Shaping a nanobody against a tRNA-binding region

How does a small binder hold a surface that carries both kinds of charge? The target is a tRNA-binding region from Alphaproteobacteria, and the site mixes lysine and arginine with acidic residues and a few nonpolar side chains. A charge that suits one neighbor may repel the next, and any polar group buried here needs a partner to replace the water it gives up.

Target: MSEAATISWADFEKVDIRSGTIVEAVPFPEARKPAYKLKIDFGEKIGIKKSSAQITRHYTPEQLIGKQVMAVVNFPPRQIGPFMSEVLTLGMPDEDGEVVLAAIDKPVPNGGKLF

Starting nanobody: QVQLQESGGGLVQPGGSLRLSCAASGRAFIGYDMGWFRQAPGKGREFVASISANGRTTDYTDSVKGRFTISRDNAKNTMYLQMNNLKPEDTATYYCARFESGEDPFKESYVDHWGQGTQVTVSS

All structures and binding effects here are predictions, and none of these nanobodies has been made or assayed. Residues are numbered sequentially along each chain, without an antibody numbering scheme.

At the start, the binder's CDR1 loop rests Ile30 on target Pro93 and forms a salt bridge from Asp33 to target Lys33. In CDR2, Thr57 lies against the same lysine, Asn54 hydrogen-bonds to target Glu98, and Arg56 pairs with that glutamate while sitting near the target's like-charged Arg57. In CDR3, Glu103 touches target Ile80. Each mutant is built from the best design so far and compared with it, and every swap refers to the binder.

Mutant 1. With P105D in CDR3, predicted affinity increases. Pro105 had no lasting contact, whereas Asp105 lies against target Arg32 and forms a salt bridge with it. Its neighbors engage too: Glu103 makes a backbone hydrogen bond to target Lys33, and Asp104 reaches target Ala31 and the backbone of Arg32. The new charge pair probably helps, and removing proline's rigid ring may let the loop settle. The swap is kept.

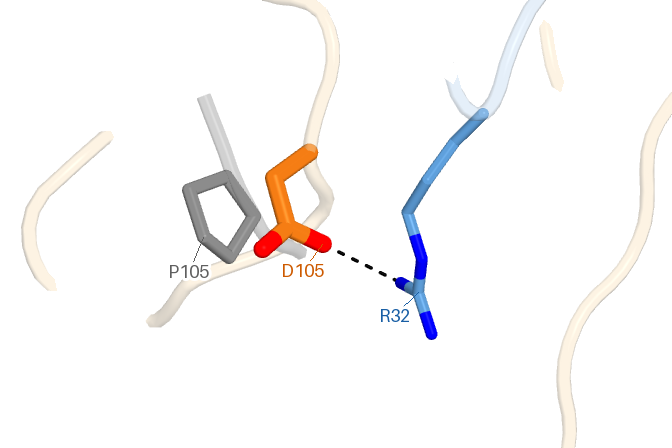
P105D beside target Arg32, with the old side chain in gray, the new one in orange and the target in blue. These views use one predicted model apiece and draw its polar contacts as dashes; a bond that most other predictions lack is treated as absent in the text.

Mutant 2. T58I in CDR2 joins G102D, E103T and Y110D in CDR3, and predicted affinity increases. Where Gly102 had no steady contact, Asp102 makes a salt bridge and a backbone hydrogen bond with target Arg78 and touches target Leu88. Thr103 gives up the salt bridge that Glu103 had with Arg78 but retains the backbone bond to target Lys33. Positions 58 and 110 stay out of steady contact. The arginine thus changes acidic partners, perhaps for a better-placed one, though no single swap can be credited. All four are carried forward.

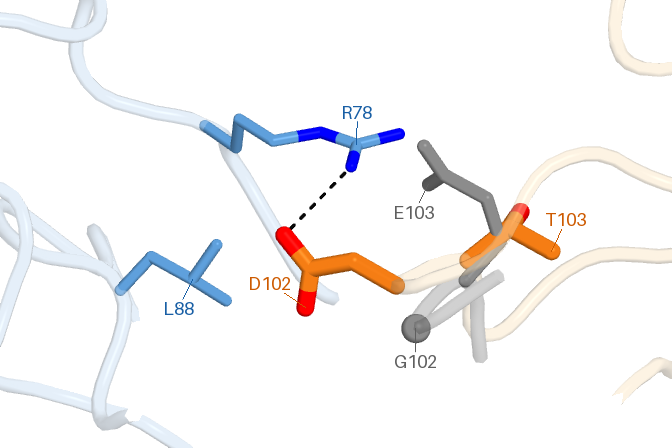
E103T and G102D with target Arg78 and Leu88.

Mutant 3. Combining T57R in CDR2 with D104E in CDR3 decreases predicted affinity sharply. The complex no longer has a reliable pose, so only the old contacts can guide us. Binder Thr57 lay against target Lys33, where an arginine could be repelled. Asp104 fitted against target Ala31, Arg32 and Ile80 and bonded to the backbone of Arg32 and Lys33, an arrangement that one extra methylene could upset. Both swaps are dropped.

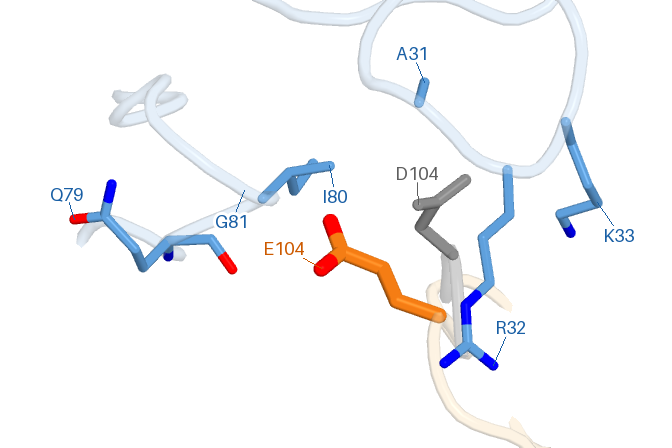
D104E laid onto the earlier pose, near target Ala31, Arg32, Lys33 and Ile80.

Mutant 4. S109E in CDR3 leaves predicted affinity essentially unchanged. Neither serine nor glutamate holds a contact with the target, so the added charge seems to find no partner. Ser109 stays.

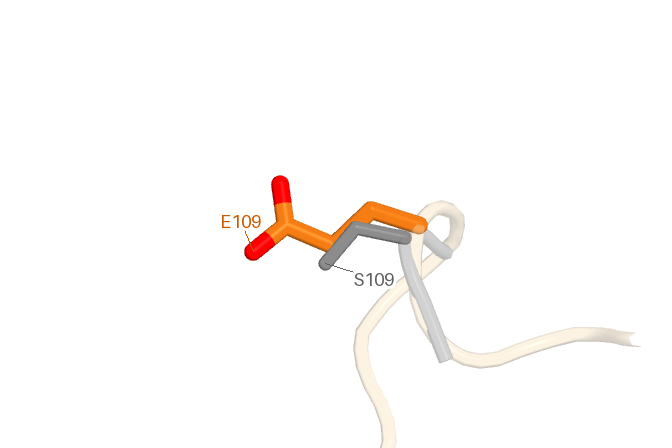
S109E, with no target residue close enough to draw.

Mutant 5. S52N and R56K in CDR2, together with D105R and F106W in CDR3, bring a large decrease in predicted affinity. No dependable binding mode emerges. Ser52 had grazed target Lys33 and Phe106 had rested on it, so larger replacements may crowd it. Lys56 keeps the charge that paired with target Glu98 but has less reach and fewer hydrogen-bond donors than arginine. D105R puts a positive charge where an acid paired with target Arg32. Any of these could contribute, and none is kept.

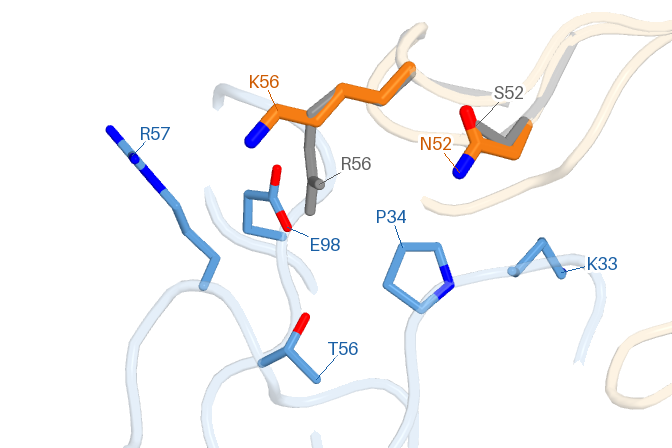
R56K and S52N laid onto the earlier pose, with target Lys33, Pro34, Arg57 and Glu98.

Mutant 6. For A28D in CDR1 with S101L in CDR3, predicted affinity increases. Neither position touches the target steadily, before or after. Elsewhere, binder Asp104 loses its contacts with target Ala31 and Arg32, and binder Arg56 comes close to target Arg57. These changes do not explain the gain. Both swaps enter the best design so far.

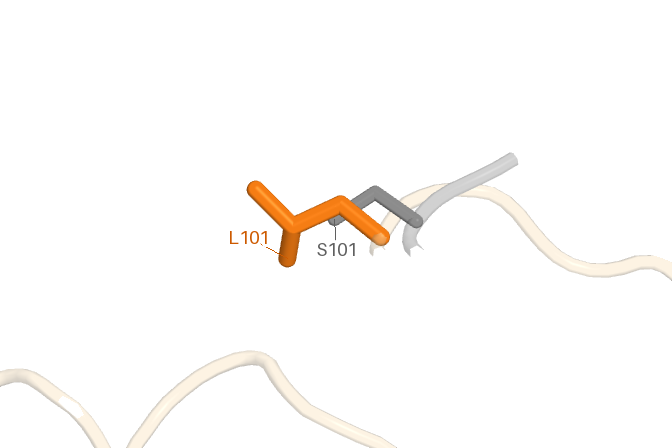
S101L, with no target residue near enough to be shown.

Mutant 7. D33Y in CDR1, N54Q in CDR2, and T103E and D105W in CDR3 together decrease predicted affinity steeply. The pose becomes uncertain. Tyrosine cannot replace Asp33's salt bridge to target Lys33, and glutamine lengthens a side chain that fitted against target Gly97 and Glu98. Thr103 had bonded to Lys33 through the backbone, while Asp105 by now only brushed target Arg32. With the causes entangled, all four are discarded.

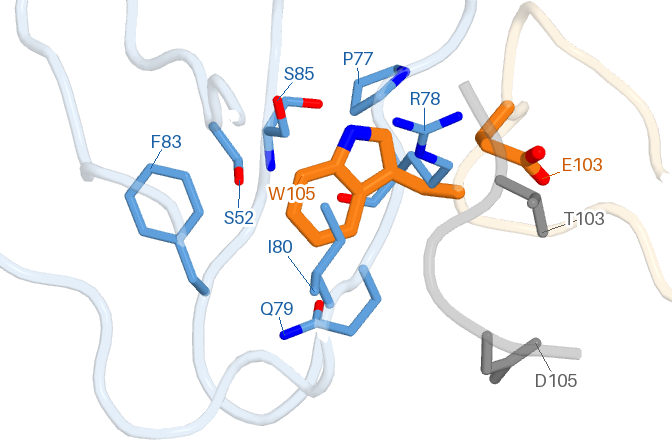
D105W and T103E laid onto the earlier pose, near target Arg78, Gln79 and Ile80.

Mutant 8. S109E is tried on the updated design, and predicted affinity holds about level. Position 109 again makes no steady contact with either side chain, and the serine is retained.

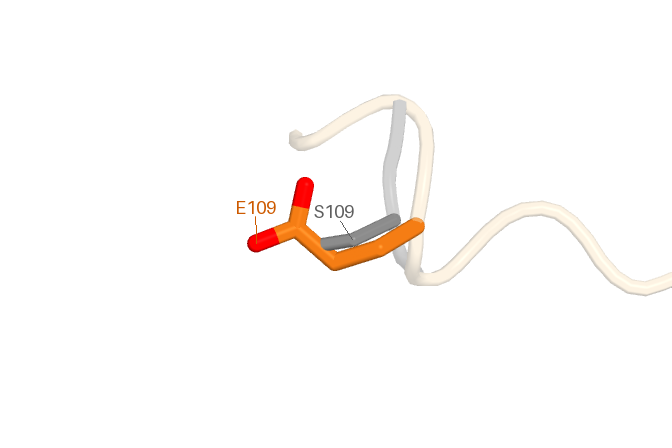
S109E, without any target residue in drawing range.

Mutant 9. When D33H in CDR1 is paired with N54D in CDR2, predicted affinity decreases greatly. No trustworthy pose remains. Histidine, mostly neutral, is a poor substitute for the acid facing target Lys33. Asp54 replaces an amide that can donate a hydrogen bond to target Glu98 with a charge likely to repel it. Either could be responsible, and neither is adopted.

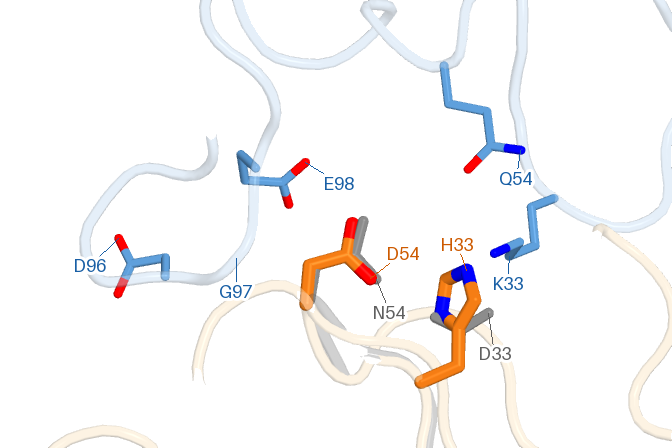
N54D and D33H laid onto the earlier pose, with target Lys33, Asp96, Gly97 and Glu98.

Mutant 10. D33T alone, in CDR1, produces a large decrease in predicted affinity. Asp33 both touched target Lys33 and paired with its charge, and with threonine the nanobody has no convincing placement. Because this swap is isolated, it suggests that the salt bridge is an anchor that a small polar group cannot replace. Asp33 stays.

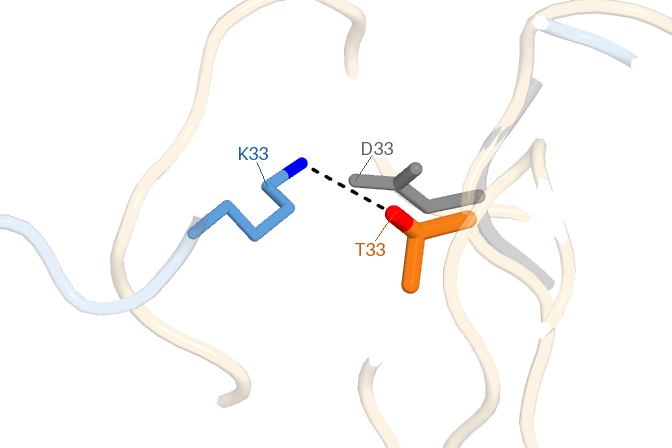
D33T beside target Lys33.

Mutant 11. With D33N in CDR1, S52A in CDR2, and D102Q and D104I in CDR3, predicted affinity decreases heavily. The binding mode is unresolved. Three acids vanish at once: Asp33, which paired with target Lys33, and Asp102 and Asp104, which both paired with target Arg78. Isoleucine might suit Asp104's other neighbor, target Ile80, but offers no charge. The lost salt bridges seem a likelier cause than trimming Ser52, which only skimmed Lys33. The set is rejected.

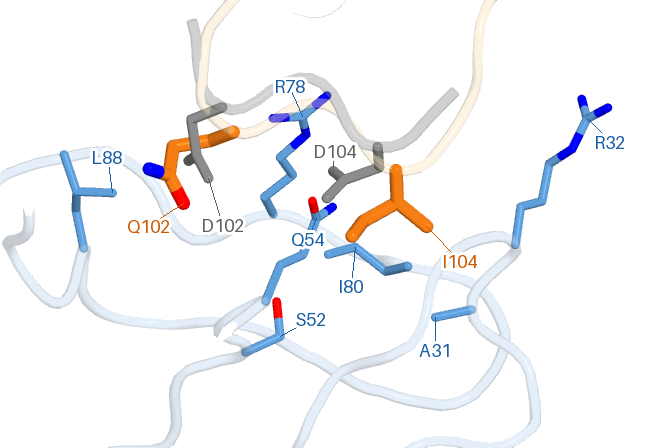
D104I and D102Q with target Arg32, Arg78, Ile80 and Leu88.

Mutant 12. R56Y in CDR2 decreases predicted affinity by a wide margin. Tyrosine removes a positive charge from beside target Arg57, which looks attractive, but it also removes the salt bridge to target Glu98. The model yields no firm pose, suggesting that the bridge is worth more than the repulsion costs. Arg56 remains.

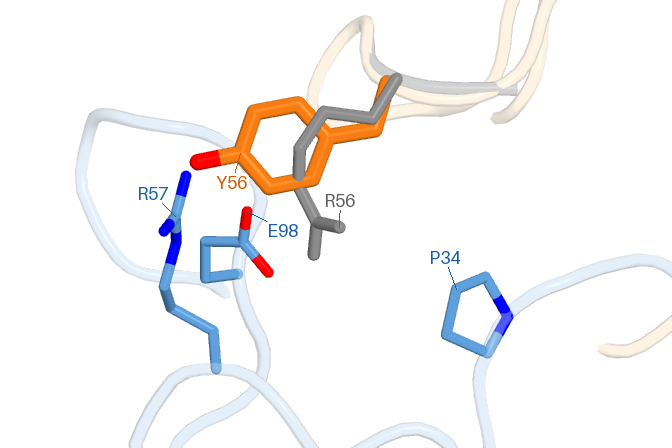
R56Y laid onto the earlier pose, with target Pro34, Arg57 and Glu98.

Mutant 13. After D102Y and T103S in CDR3, predicted affinity is about the same. Tyr102 gives up the aspartate's salt bridge and backbone bond to target Arg78 and leans on target Leu88 instead. Ser103 preserves the bond to target Lys33, as one would expect of a main-chain interaction. Nonpolar contact may offset the lost charge pair, or binder Asp104 may be partner enough for Arg78. With no gain, the swaps are not carried forward.

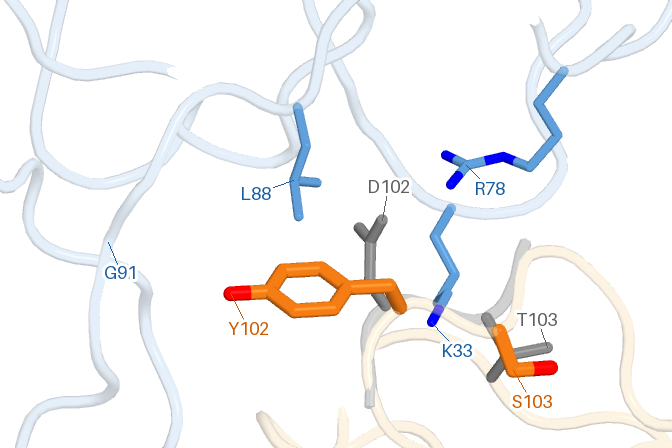
D102Y and T103S with target Lys33, Arg78 and Leu88.

Mutant 14. Under R56T in CDR2, predicted affinity decreases strongly. Thr56 holds no contact, so both the salt bridge to target Glu98 and the close approach to target Arg57 disappear. Binder Asp104 regains contact with target Arg32 and hydrogen bonds to the backbone of Arg32 and Lys33, yet this does not compensate. A small replacement fails like the bulky one, which points to the missing arginine more than to crowding. The swap is set aside.

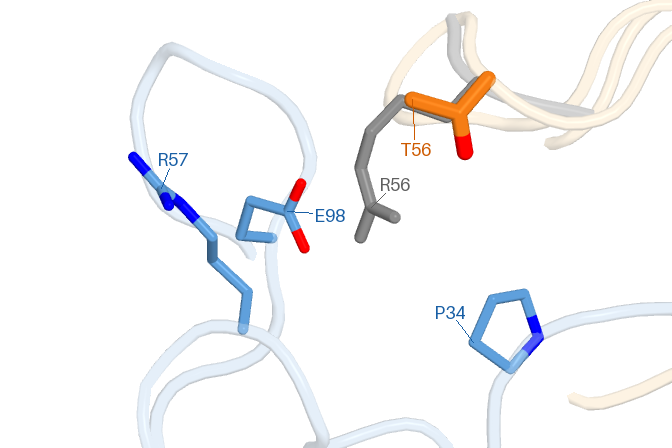
R56T with target Pro34, Arg57 and Glu98.

Mutant 15. N54R and R56F, both in CDR2, give a large decrease in predicted affinity. The nanobody cannot be placed with confidence. Asn54 had fitted against target Gly97 and hydrogen-bonded to target Glu98, and phenylalanine cannot reproduce Arg56's salt bridge to that glutamate. An arginine two positions earlier apparently does not stand in for it. Neither swap is retained.

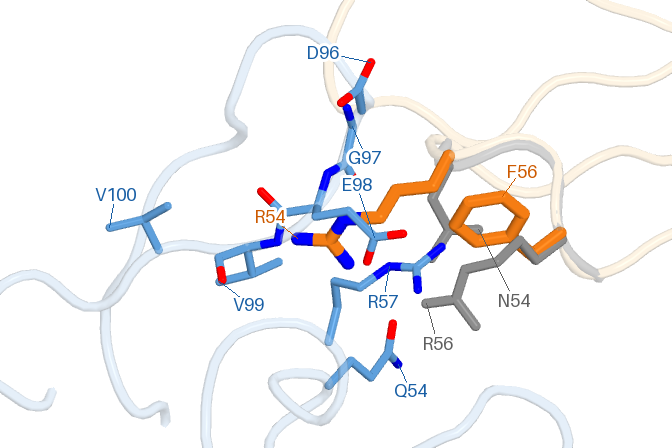
N54R and R56F laid onto the earlier pose, near target Arg57, Asp96, Gly97 and Glu98.

Mutant 16. Predicted affinity, with D33G in CDR1 and D102S in CDR3, decreases drastically. The pose is again undefined. The swaps remove the acids that faced target Lys33 and Arg78, respectively. Since mutant 13 tolerated losing Asp102 and mutant 10 did not tolerate losing Asp33, D33G is the stronger suspect. Both aspartates stay.

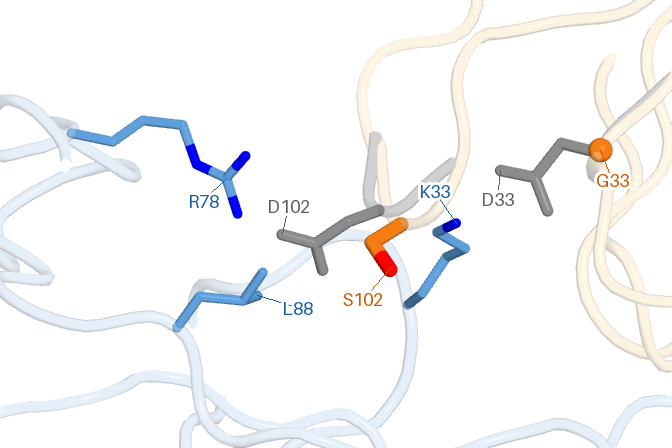
D102S and D33G laid onto the earlier pose, with target Lys33, Arg78 and Leu88.

Mutant 17. S52H, N54Q and T57I in CDR2 accompany D105Y in CDR3, and predicted affinity decreases severely. No credible pose is found. Binder Ser52 and Thr57 both bordered target Lys33, where larger groups may not fit. Gln54 could overshoot Asn54's hydrogen bond to target Glu98, and Tyr105 replaces an acid at the edge of target Arg32. The individual effects cannot be separated, and all four are dropped.

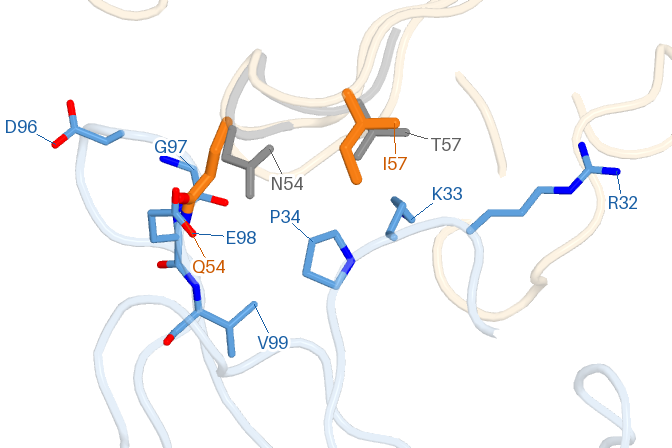
N54Q and T57I laid onto the earlier pose, with target Lys33, Pro34, Gly97 and Glu98.

Mutant 18. A53I plus R56Y in CDR2 decreases predicted affinity far below that of the best design so far. The placement is once more unreliable. Ala53 only lightly touched target Asp96 and Gly97, and R56Y again removes the salt bridge to target Glu98. R56Y was damaging on its own, so we learn only that isoleucine does not rescue it. Neither is kept.

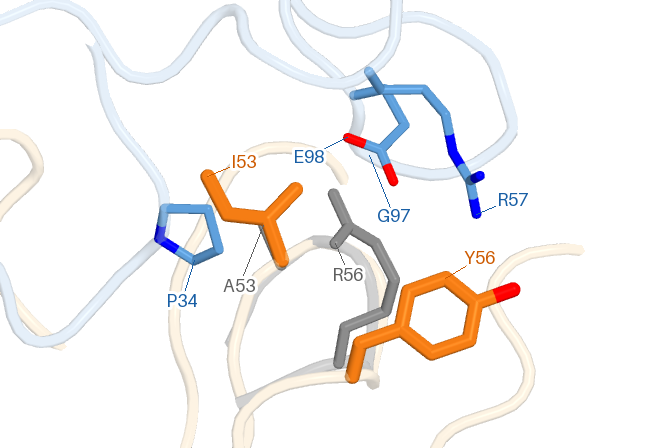
R56Y and A53I laid onto the earlier pose, with target Arg57, Gly97 and Glu98.

The best design overall is mutant 6, which carries A28D, T58I, S101L, G102D, E103T, P105D and Y110D. Its predicted affinity is far higher than that of the starting nanobody, although the modelled interface is only moderately certain.

Final nanobody: QVQLQESGGGLVQPGGSLRLSCAASGRDFIGYDMGWFRQAPGKGREFVASISANGRTIDYTDSVKGRFTISRDNAKNTMYLQMNNLKPEDTATYYCARFELDTDDFKESDVDHWGQGTQVTVSS

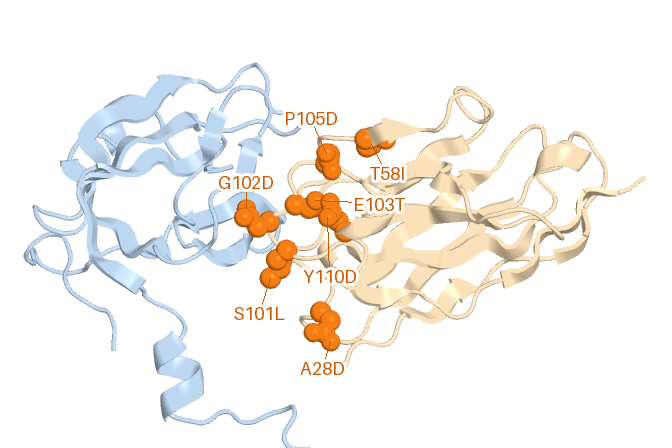
The whole final complex, with the target in pale blue, the binder in pale orange and the side chains that differ from the start as orange spheres.

For this target, the predictions favor two opposite charge anchors on the binder: Asp33 for target Lys33, and Arg56 for target Glu98, even with target Arg57 nearby. Around them, binder Thr57 and Phe106 rest on Lys33, Asn54 offers a short amide to Glu98, and Ile30 covers target Pro93. These supporting residues were never changed alone, so their exact requirements are less certain.

In CDR3, the predictions favor acids facing the target's arginines. Asp104 pairs with Arg78 and touches Ile80, and aspartate is preferred to proline at binder position 105, although its salt bridge to Arg32 does not persist. Position 102 accepts an acid for Arg78 or, alongside Ser103, a tyrosine against Leu88. Position 103 binds through its backbone, and an acid at 109 adds nothing evident. Above all, the predictions argue against neutralizing either anchor. More tentatively, they discourage bulk or positive charge beside target Lys33 and an acid facing target Glu98.